The target is a cystatin-A-like protein from Poecilia.

Target sequence: MANTGKVAPYIPIDPVIIWTKVNFSTAAVHVICDQVMLNVMKETGKNYKEFKAVFYMKSDIYKNYVIKVYVGNEKYLHLSVGLSASPSGEQVVILKGVQKDHKWNDDLIPFNYEN

Starting binder: NKFLRRIFEQFKEQFEEYVEKLEKSDSEAAKKFEEMYDEVMSLSKGGNDEKFMREMIDIMDALEEMLAELEEKEKKQ

A model of the two together, with the target as the first chain:
Amino acid sequence: MANTGKVAPYIPIDPVIIWTKVNFSTAAVHVICDQVMLNVMKETGKNYKEFKAVFYMKSDIYKNYVIKVYVGNEKYLHLSVGLSASPSGEQVVILKGVQKDHKWNDDLIPFNYEN
Amino acid sequence: NKFLRRIFEQFKEQFEEYVEKLEKSDSEAAKKFEEMYDEVMSLSKGGNDEKFMREMIDIMDALEEMLAELEEKEKKQ
């Protein structure tokens, strides 16, 4: 009865379990994006007039989002954003990384570093 | 274009889901969104793939905004 010692045919783990496929943005993702906007501007040294989350992927396992953000002039950013809990249990949104100078059709690929 | 293909597949899935929710509350609005969807699909892939992506984004934004407004009204009643 125990499954130890018996080998089933190999079934590959579906990578989508770790990260969702790309999705259109939602109200919740807009809120996350707004919460990191000032940190993004500080890190890039730019003052964005437009800052709209248009697509995202997320990982419930890693508590992370990767977000494609439109910043005007046909330019996009890709952001890596972590969700954490404060000691009081309040959700804290943490900017993990920024990729600058993306185009509309660049794939959204999970990352957690900044350039 | 792999990215465009991925978001197009997601657009079809999310659009259907959102319109089904909208139809329960406002079937006339759901019909108008179905007409907008058909227009985008019939005009898609013309020479400007970025514009096609923006049209999909605009439809999904409008749908989500309308659903959020309906949900908020239900909470206040």

All structures and effects described here are computed by a structural model, so they are plausible but untested by experiment.

## Variant 1: Ile57Val

Ile57, in the binder's third helix, rests against the target's Phe24, Val54 and Phe55. What happens when it loses one carbon?

Prediction: The change is neutral, and the starting binder remains the template. Valine reaches the same target residues, so a slightly smaller branched side chain seems sufficient for this hydrophobic patch.

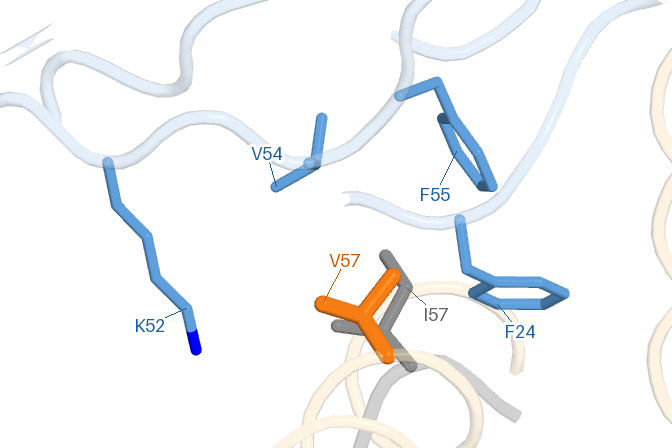
Ile57Val, with the old side chain in gray, the new one in orange, and target Phe24, Lys52, Val54 and Phe55 in blue. Dashes in these pictures mark polar contacts in a single prediction; a bond that most other predictions lack is treated as absent in the text.

## Variant 2: Phe3Tyr + Gln10Thr + Glu13Trp + Arg54Leu

In the binder's first helix, Phe3 touches target Phe55, Lys68 and loop residues Asn105 to Asp107, Gln10 hydrogen-bonds to target Asn23, and Glu13 grazes target Lys21. In the third, Arg54 lies against target Tyr70. How does replacing all four play out?

Prediction: Computed binding goes down sharply. Tyr3 touches only target Val22 and Asp107, Thr10 loses the hydrogen bond, Trp13 finds no lasting partner, and Leu54 leaves target Tyr70. Several of these losses could contribute.

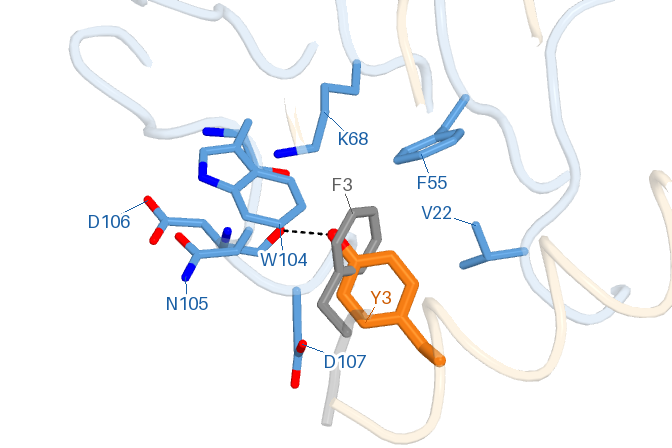
Phe3Tyr beside target Val22, Phe55, Lys68 and Trp104 to Asp107.

## Variant 3: Leu4Ile + Gln14Leu + Glu50Thr + Met53Trp

The binder's Leu4, Glu50 and Met53 gather around target Trp104, with Met53 also reaching target Phe55 and Tyr76. Its Gln14 hydrogen-bonds to the backbone of target Phe24. What does a less polar set do?

Prediction: The modelled interaction gets much weaker, and the binder can no longer be placed reliably. Tryptophan may crowd the aromatic residues that flexible methionine fits between, though its effect is not isolated.

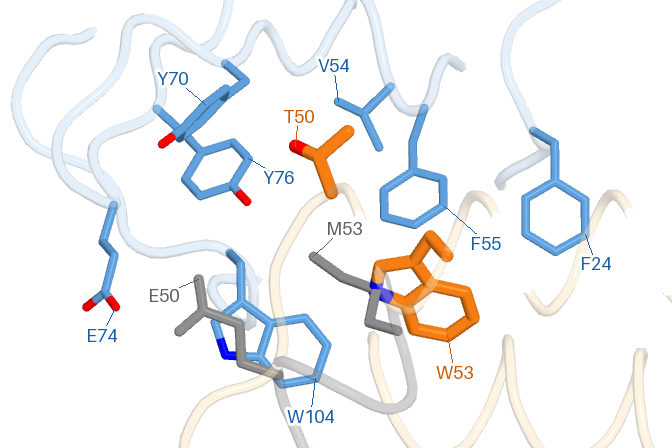
Met53Trp + Glu50Thr near target Phe55, Glu74, Tyr76 and Trp104.

## Variant 4: Phe3His + Glu13Asp + Met53Ile + Glu64Gln

Binder Phe3 and Met53 both touch target Phe55. Farther out, Glu13 skims target Lys21 and Glu64 hydrogen-bonds to the backbone of target Ala27. How does the interface respond to these four changes?

Prediction: They are strongly deleterious, leaving no well-defined complex. A smaller, more polar ring at position 3 and a branched chain at 53 might cover target Phe55 poorly, but neither can be singled out.

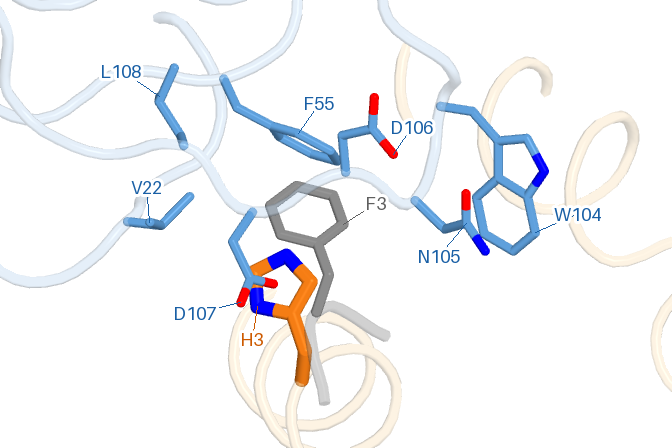
Phe3His with target Val22, Phe55 and Trp104 to Leu108.

## Variant 5: Asp49Val

The binder's Asp49 sits against target Trp104. What if that ring gets a hydrophobic neighbor in place of an acid?

Prediction: The modelled interface deteriorates badly. Val49 still touches target Trp104, while binder Phe3 shifts from target Lys68, Asn105 and Asp106 toward Val22. The local contacts do not explain so large a drop.

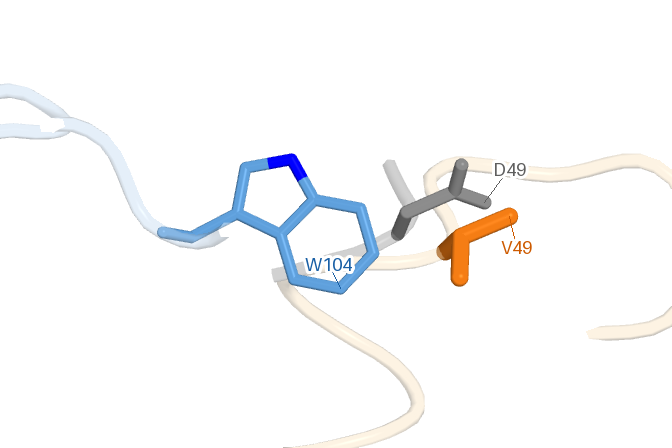
Asp49Val beside target Trp104, with the old binder overlaid on the new pose.

## Variant 6: Lys2Val + Phe3Arg + Gln14Asn + Glu50Leu

Binder Lys2 brushes target Asp107, which binder Phe3 also touches. Gln14 bonds to the target backbone at Phe24, and Glu50 sits near a like charge, target Glu74. What comes of rearranging these charges and shortening Gln14?

Prediction: Computed binding falls steeply, with no dependable placement of the binder. Losing the aromatic ring at position 3 may outweigh any relief of charge repulsion, although the other changes could matter as much.

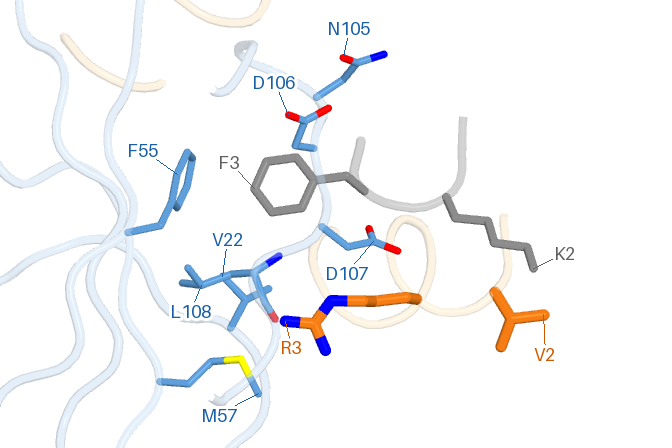
Phe3Arg + Lys2Val overlaid on the template's pose, near target Val22, Phe55 and Asn105 to Leu108.

## Variant 7: Arg54Val

Binder Arg54 leans on target Tyr70. How does a short, uncharged side chain do there?

Prediction: This single change is strongly deleterious, and the binding arrangement becomes uncertain. Arginine's long chain and flat charged tip can lie along an aromatic ring. Valine probably lacks the reach, and it is also less suited to a helix.

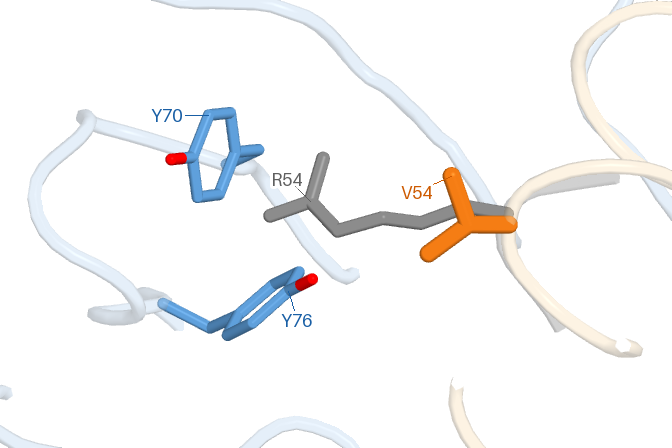
Arg54Val overlaid on the template's pose, with target Tyr70 and Tyr76.

## Variant 8: Phe3Tyr

Binder Phe3 lies among target Phe55, Lys68 and Asn105 to Asp107. What does adding a hydroxyl do without the other changes of variant 2?

Prediction: The modelled interaction gets weaker. Tyr3 touches target Val22 and Asp107 and hydrogen-bonds to the backbone of Asp106, but leaves Phe55 and Lys68, as in variant 2. Satisfying the hydroxyl may draw the ring off its hydrophobic seat.

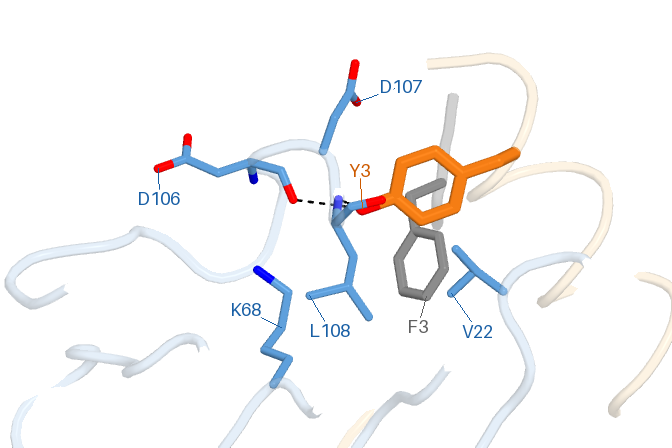
Phe3Tyr near target Val22, Lys68, Asp106 and Asp107, with the old binder overlaid on the new pose.

## Variant 9: Asp61Asn

Binder Asp61 forms a salt bridge with target Lys52. What happens if its shape stays but its charge goes?

Prediction: Computed binding goes down. Asn61 makes no lasting target contact, and binder Phe3 also slips away from target Lys68, Asn105 and Asp106. The charge pair likely helps hold the third helix in position.

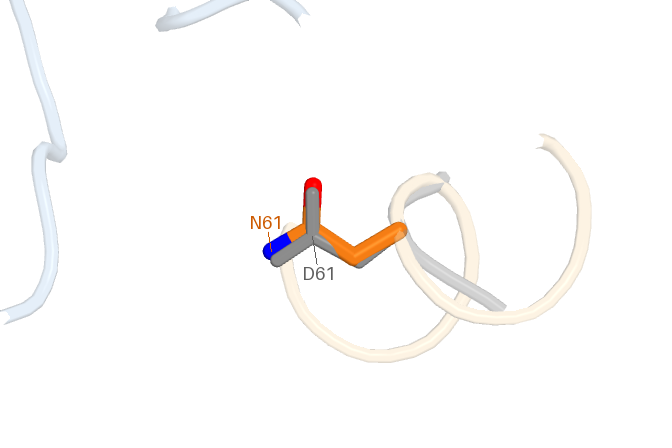
Asp61Asn, with the old binder overlaid on the new pose and no target residue near enough to draw.

## Variant 10: Phe3Trp

Binder Phe3 spans target Phe55, Lys68 and the loop from Asn105 to Asp107. How does a larger ring system fare?

Prediction: The change is beneficial, and this variant becomes the template. Trp3 keeps target Phe55, Asn105 and Asp107, adds Val22, and hydrogen-bonds to Asp107. Binder Leu4 also gains target Phe55 and Asn105, though Gln10 loses its hydrogen bond. Unlike tyrosine, tryptophan seems able to donate a hydrogen bond while staying on target Phe55.

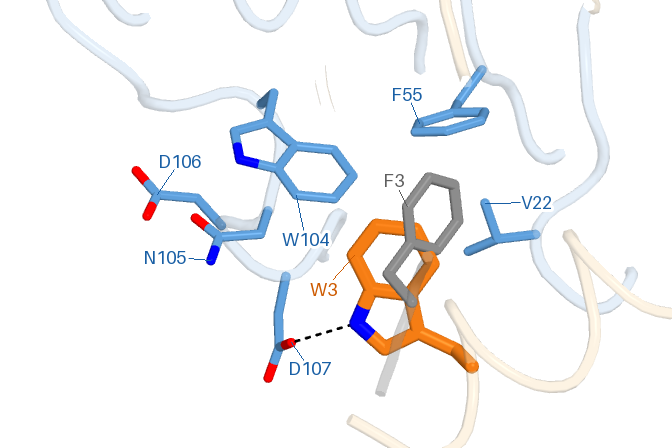
Phe3Trp among target Val22, Phe55 and Trp104 to Asp107, with the old binder overlaid on the new pose.

## Variant 11: Arg6Phe + Asp49Asn + Glu50Arg + Met53Lys

In the new template, Arg6 hydrogen-bonds to the backbone of target Val22. Asp49, Glu50 and Met53 all touch target Trp104, and Glu50 bonds to target Tyr76 close to Glu74. What does a more positive third helix bring, along with a ring at position 6?

Prediction: The modelled interface deteriorates severely, and no clear binding mode emerges. Arg50 could in principle pair with target Glu74, but burying Lys53 among aromatic rings may be costly. The individual effects cannot be separated.

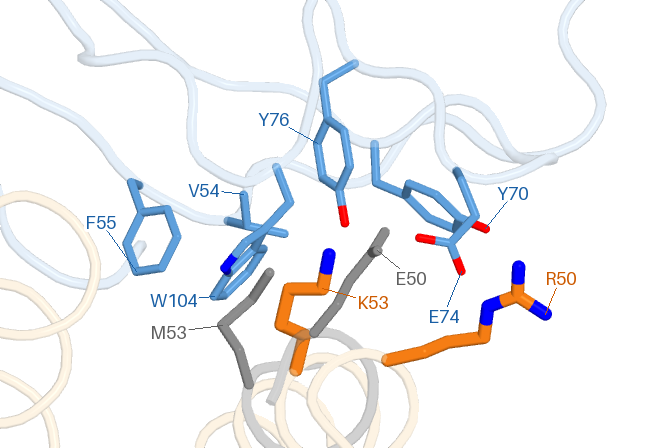
Met53Lys + Glu50Arg facing target Phe55, Glu74, Tyr76 and Trp104.

## Variant 12: Lys2Arg + Gln10Ile + Ile57Val + Glu64Gln

The template's Lys2 has no regular partner, and its Gln10 only skims target Asn23 and Phe24. Ile57 now touches just target Val54, while Glu64 bonds to the backbone of target Ala27. What follows from three conservative changes and a hydrophobic residue at position 10?

Prediction: The modelled interaction gets stronger, and all four changes join Trp3 in the template. Ile10 settles against target Val22 and Phe24, Val57 meets target Phe24, Val54 and Phe55, and Gln64 bonds to the backbone of target Ser25. Arg2 stays free, while Trp3 moves its hydrogen bond to the backbone of target Trp104. Better hydrophobic cover of target Phe24 is a plausible reason, but the gain belongs to the set.

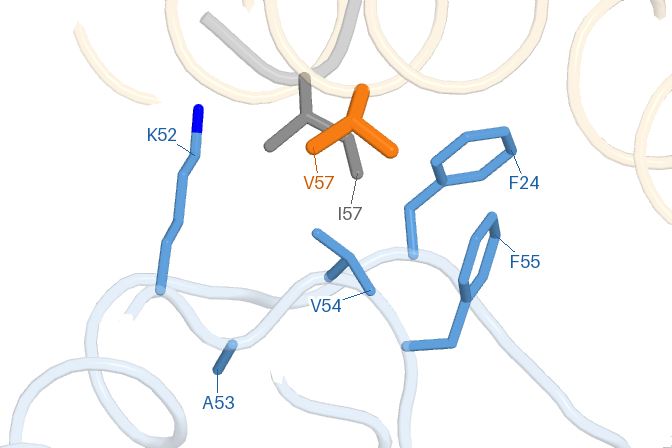
Ile57Val against target Phe24 and Lys52 to Phe55.

## Variant 13: Trp3Phe + Leu4Lys + Asp49Met + Arg54His

Binder Trp3, Leu4 and Asp49 all touch target Trp104, and Arg54 rests on target Tyr70. What if phenylalanine returns, with changes at the other three positions?

Prediction: Computed binding goes down. The new residues keep those contacts, and His54 adds a hydrogen bond to target Tyr76. However, position 3 loses its backbone bond, Val57 leaves target Phe55, and Asp61 loses its salt bridge to target Lys52. Together these losses may outweigh the gains.

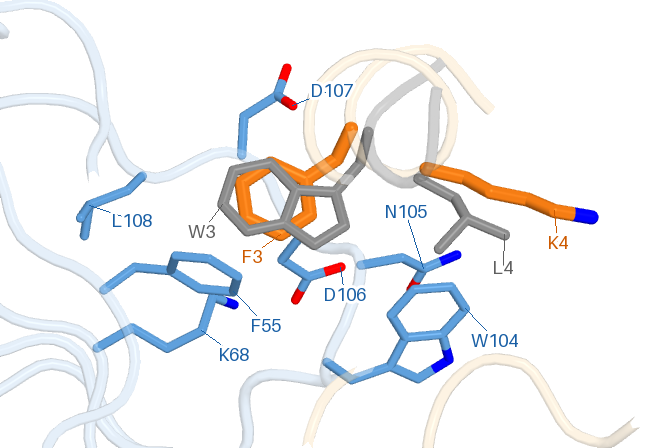
Trp3Phe + Leu4Lys beside target Phe55, Lys68 and Trp104 to Leu108.

## Variant 14: Arg54Ala + Val57Asp + Met60Trp + Asp61Ser

Along the binder's third helix, Arg54 meets target Tyr70, Val57 and Met60 cover target Phe24, and Asp61 pairs with target Lys52 and His30. What does remodelling this face do?

Prediction: The combination is strongly deleterious, and the binder finds no convincing position. It removes Arg54 and Asp61, each sensitive when changed alone, and puts a charge against a hydrophobic patch, so several causes are likely.

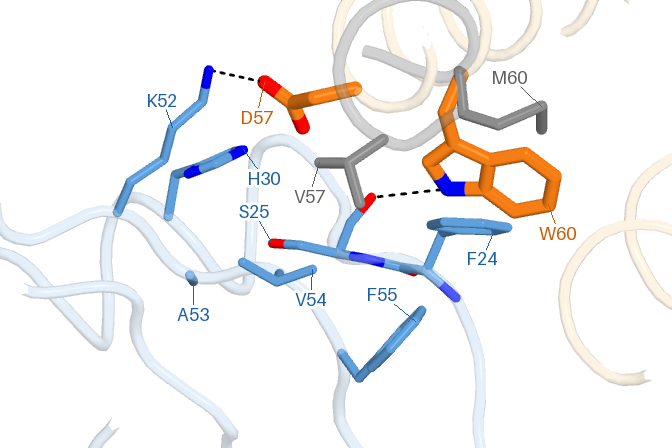
Val57Asp + Met60Trp near target Phe24, His30, Lys52, Val54 and Phe55.

## Variant 15: Trp3His + Met53Glu + Met56Trp + Val57Met

Binder Trp3, Met53 and Val57 share target Phe55, while Met56 touches target Phe24. How does it go with more polarity at 3 and 53 and more bulk at 56 and 57?

Prediction: The modelled interaction gets far weaker, with no arrangement reliable enough to read contacts from. A smaller ring at 3 and an acid at 53 could both strip hydrophobic cover from target Phe55, though neither is tested alone.

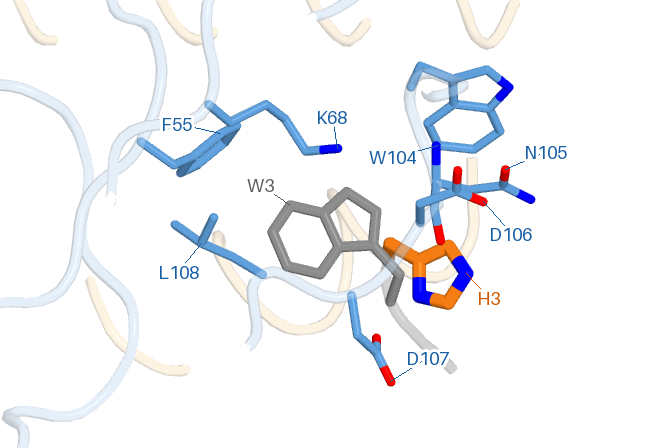
Trp3His overlaid on the template's pose, with target Phe55, Lys68 and Trp104 to Leu108.

## Variant 16: Arg6Met

Binder Arg6 lies against target Val22. Does its charge matter?

Prediction: Computed binding is essentially unchanged, and the template keeps Arg6. Met6 holds the same contact, and binder Arg2 picks up a salt bridge with target Asp107. The nonpolar length of the side chain may be all that position 6 needs here.

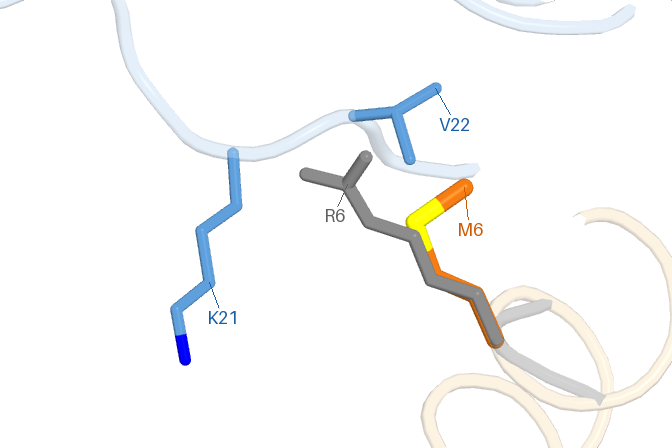
Arg6Met next to target Lys21 and Val22.

## Variant 17: Gln14Ile + Glu50Lys + Val57Phe + Met60Gln

Binder Gln14 and Glu50 hydrogen-bond to target Asn23 and Tyr76 respectively, while Val57 and Met60 touch target Phe24. What results from a charge reversal, a bulkier residue at 57 and two swaps of polarity?

Prediction: The modelled interface deteriorates greatly, and the binder's placement is unresolved. Phenylalanine may be too large where valine and isoleucine fit, and the hydrogen bonds are probably lost, but the cause remains open.

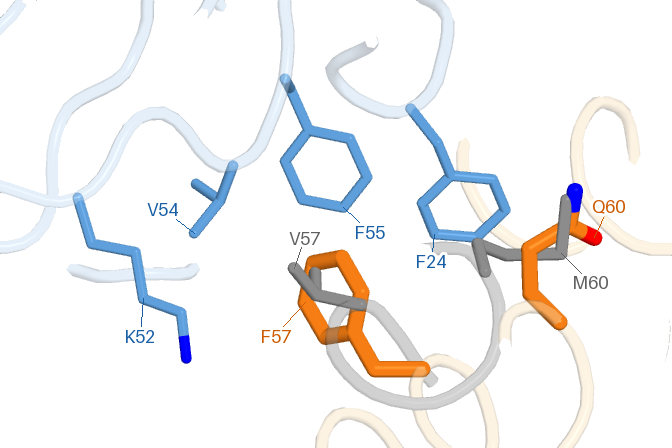
Val57Phe + Met60Gln by target Phe24, Lys52, Val54 and Phe55.

## The resulting design

The best design by prediction is variant 12, which differs from the start by Lys2Arg + Phe3Trp + Gln10Ile + Ile57Val + Glu64Gln and has a confidently modelled interface.

Final binder: NRWLRRIFEIFKEQFEEYVEKLEKSDSEAAKKFEEMYDEVMSLSKGGNDEKFMREMVDIMDALQEMLAELEEKEKKQ

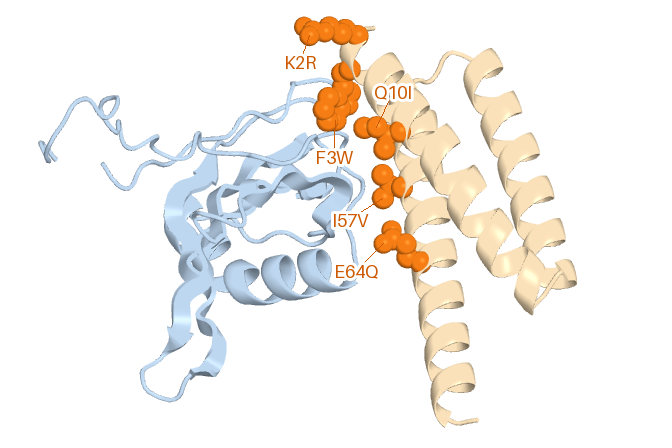
The final complex, with the target in pale blue, the binder in pale orange, and side chains that differ from the start as orange spheres.

## What this target wants from a binder

The predictions favor hydrophobic cover for the target's Phe24, Phe55 and Trp104. On the binder's first helix, they prefer tryptophan at position 3, the only change beneficial on its own, which combines contact with target Phe55 and a hydrogen bond to the nearby loop. Leu4, Ile7, Ile10 and Phe11 extend that nonpolar face, and position 6 accepts arginine or methionine.

On the third helix, the favored design has flexible methionines at 53, 56 and 60 and a compact branched residue at 57. Charged residues appear to matter too: Asp49 beside target Trp104, Arg54 along target Tyr70, and Asp61 paired with target Lys52.

The predictions argue against tyrosine at 3, valine at 49 or 54, and removing the charge at 61. More tentatively, since the evidence comes from combined changes, they also disfavor histidine or arginine at 3, charges at 53 or 57, and large aromatic residues at 53, 56, 57 or 60.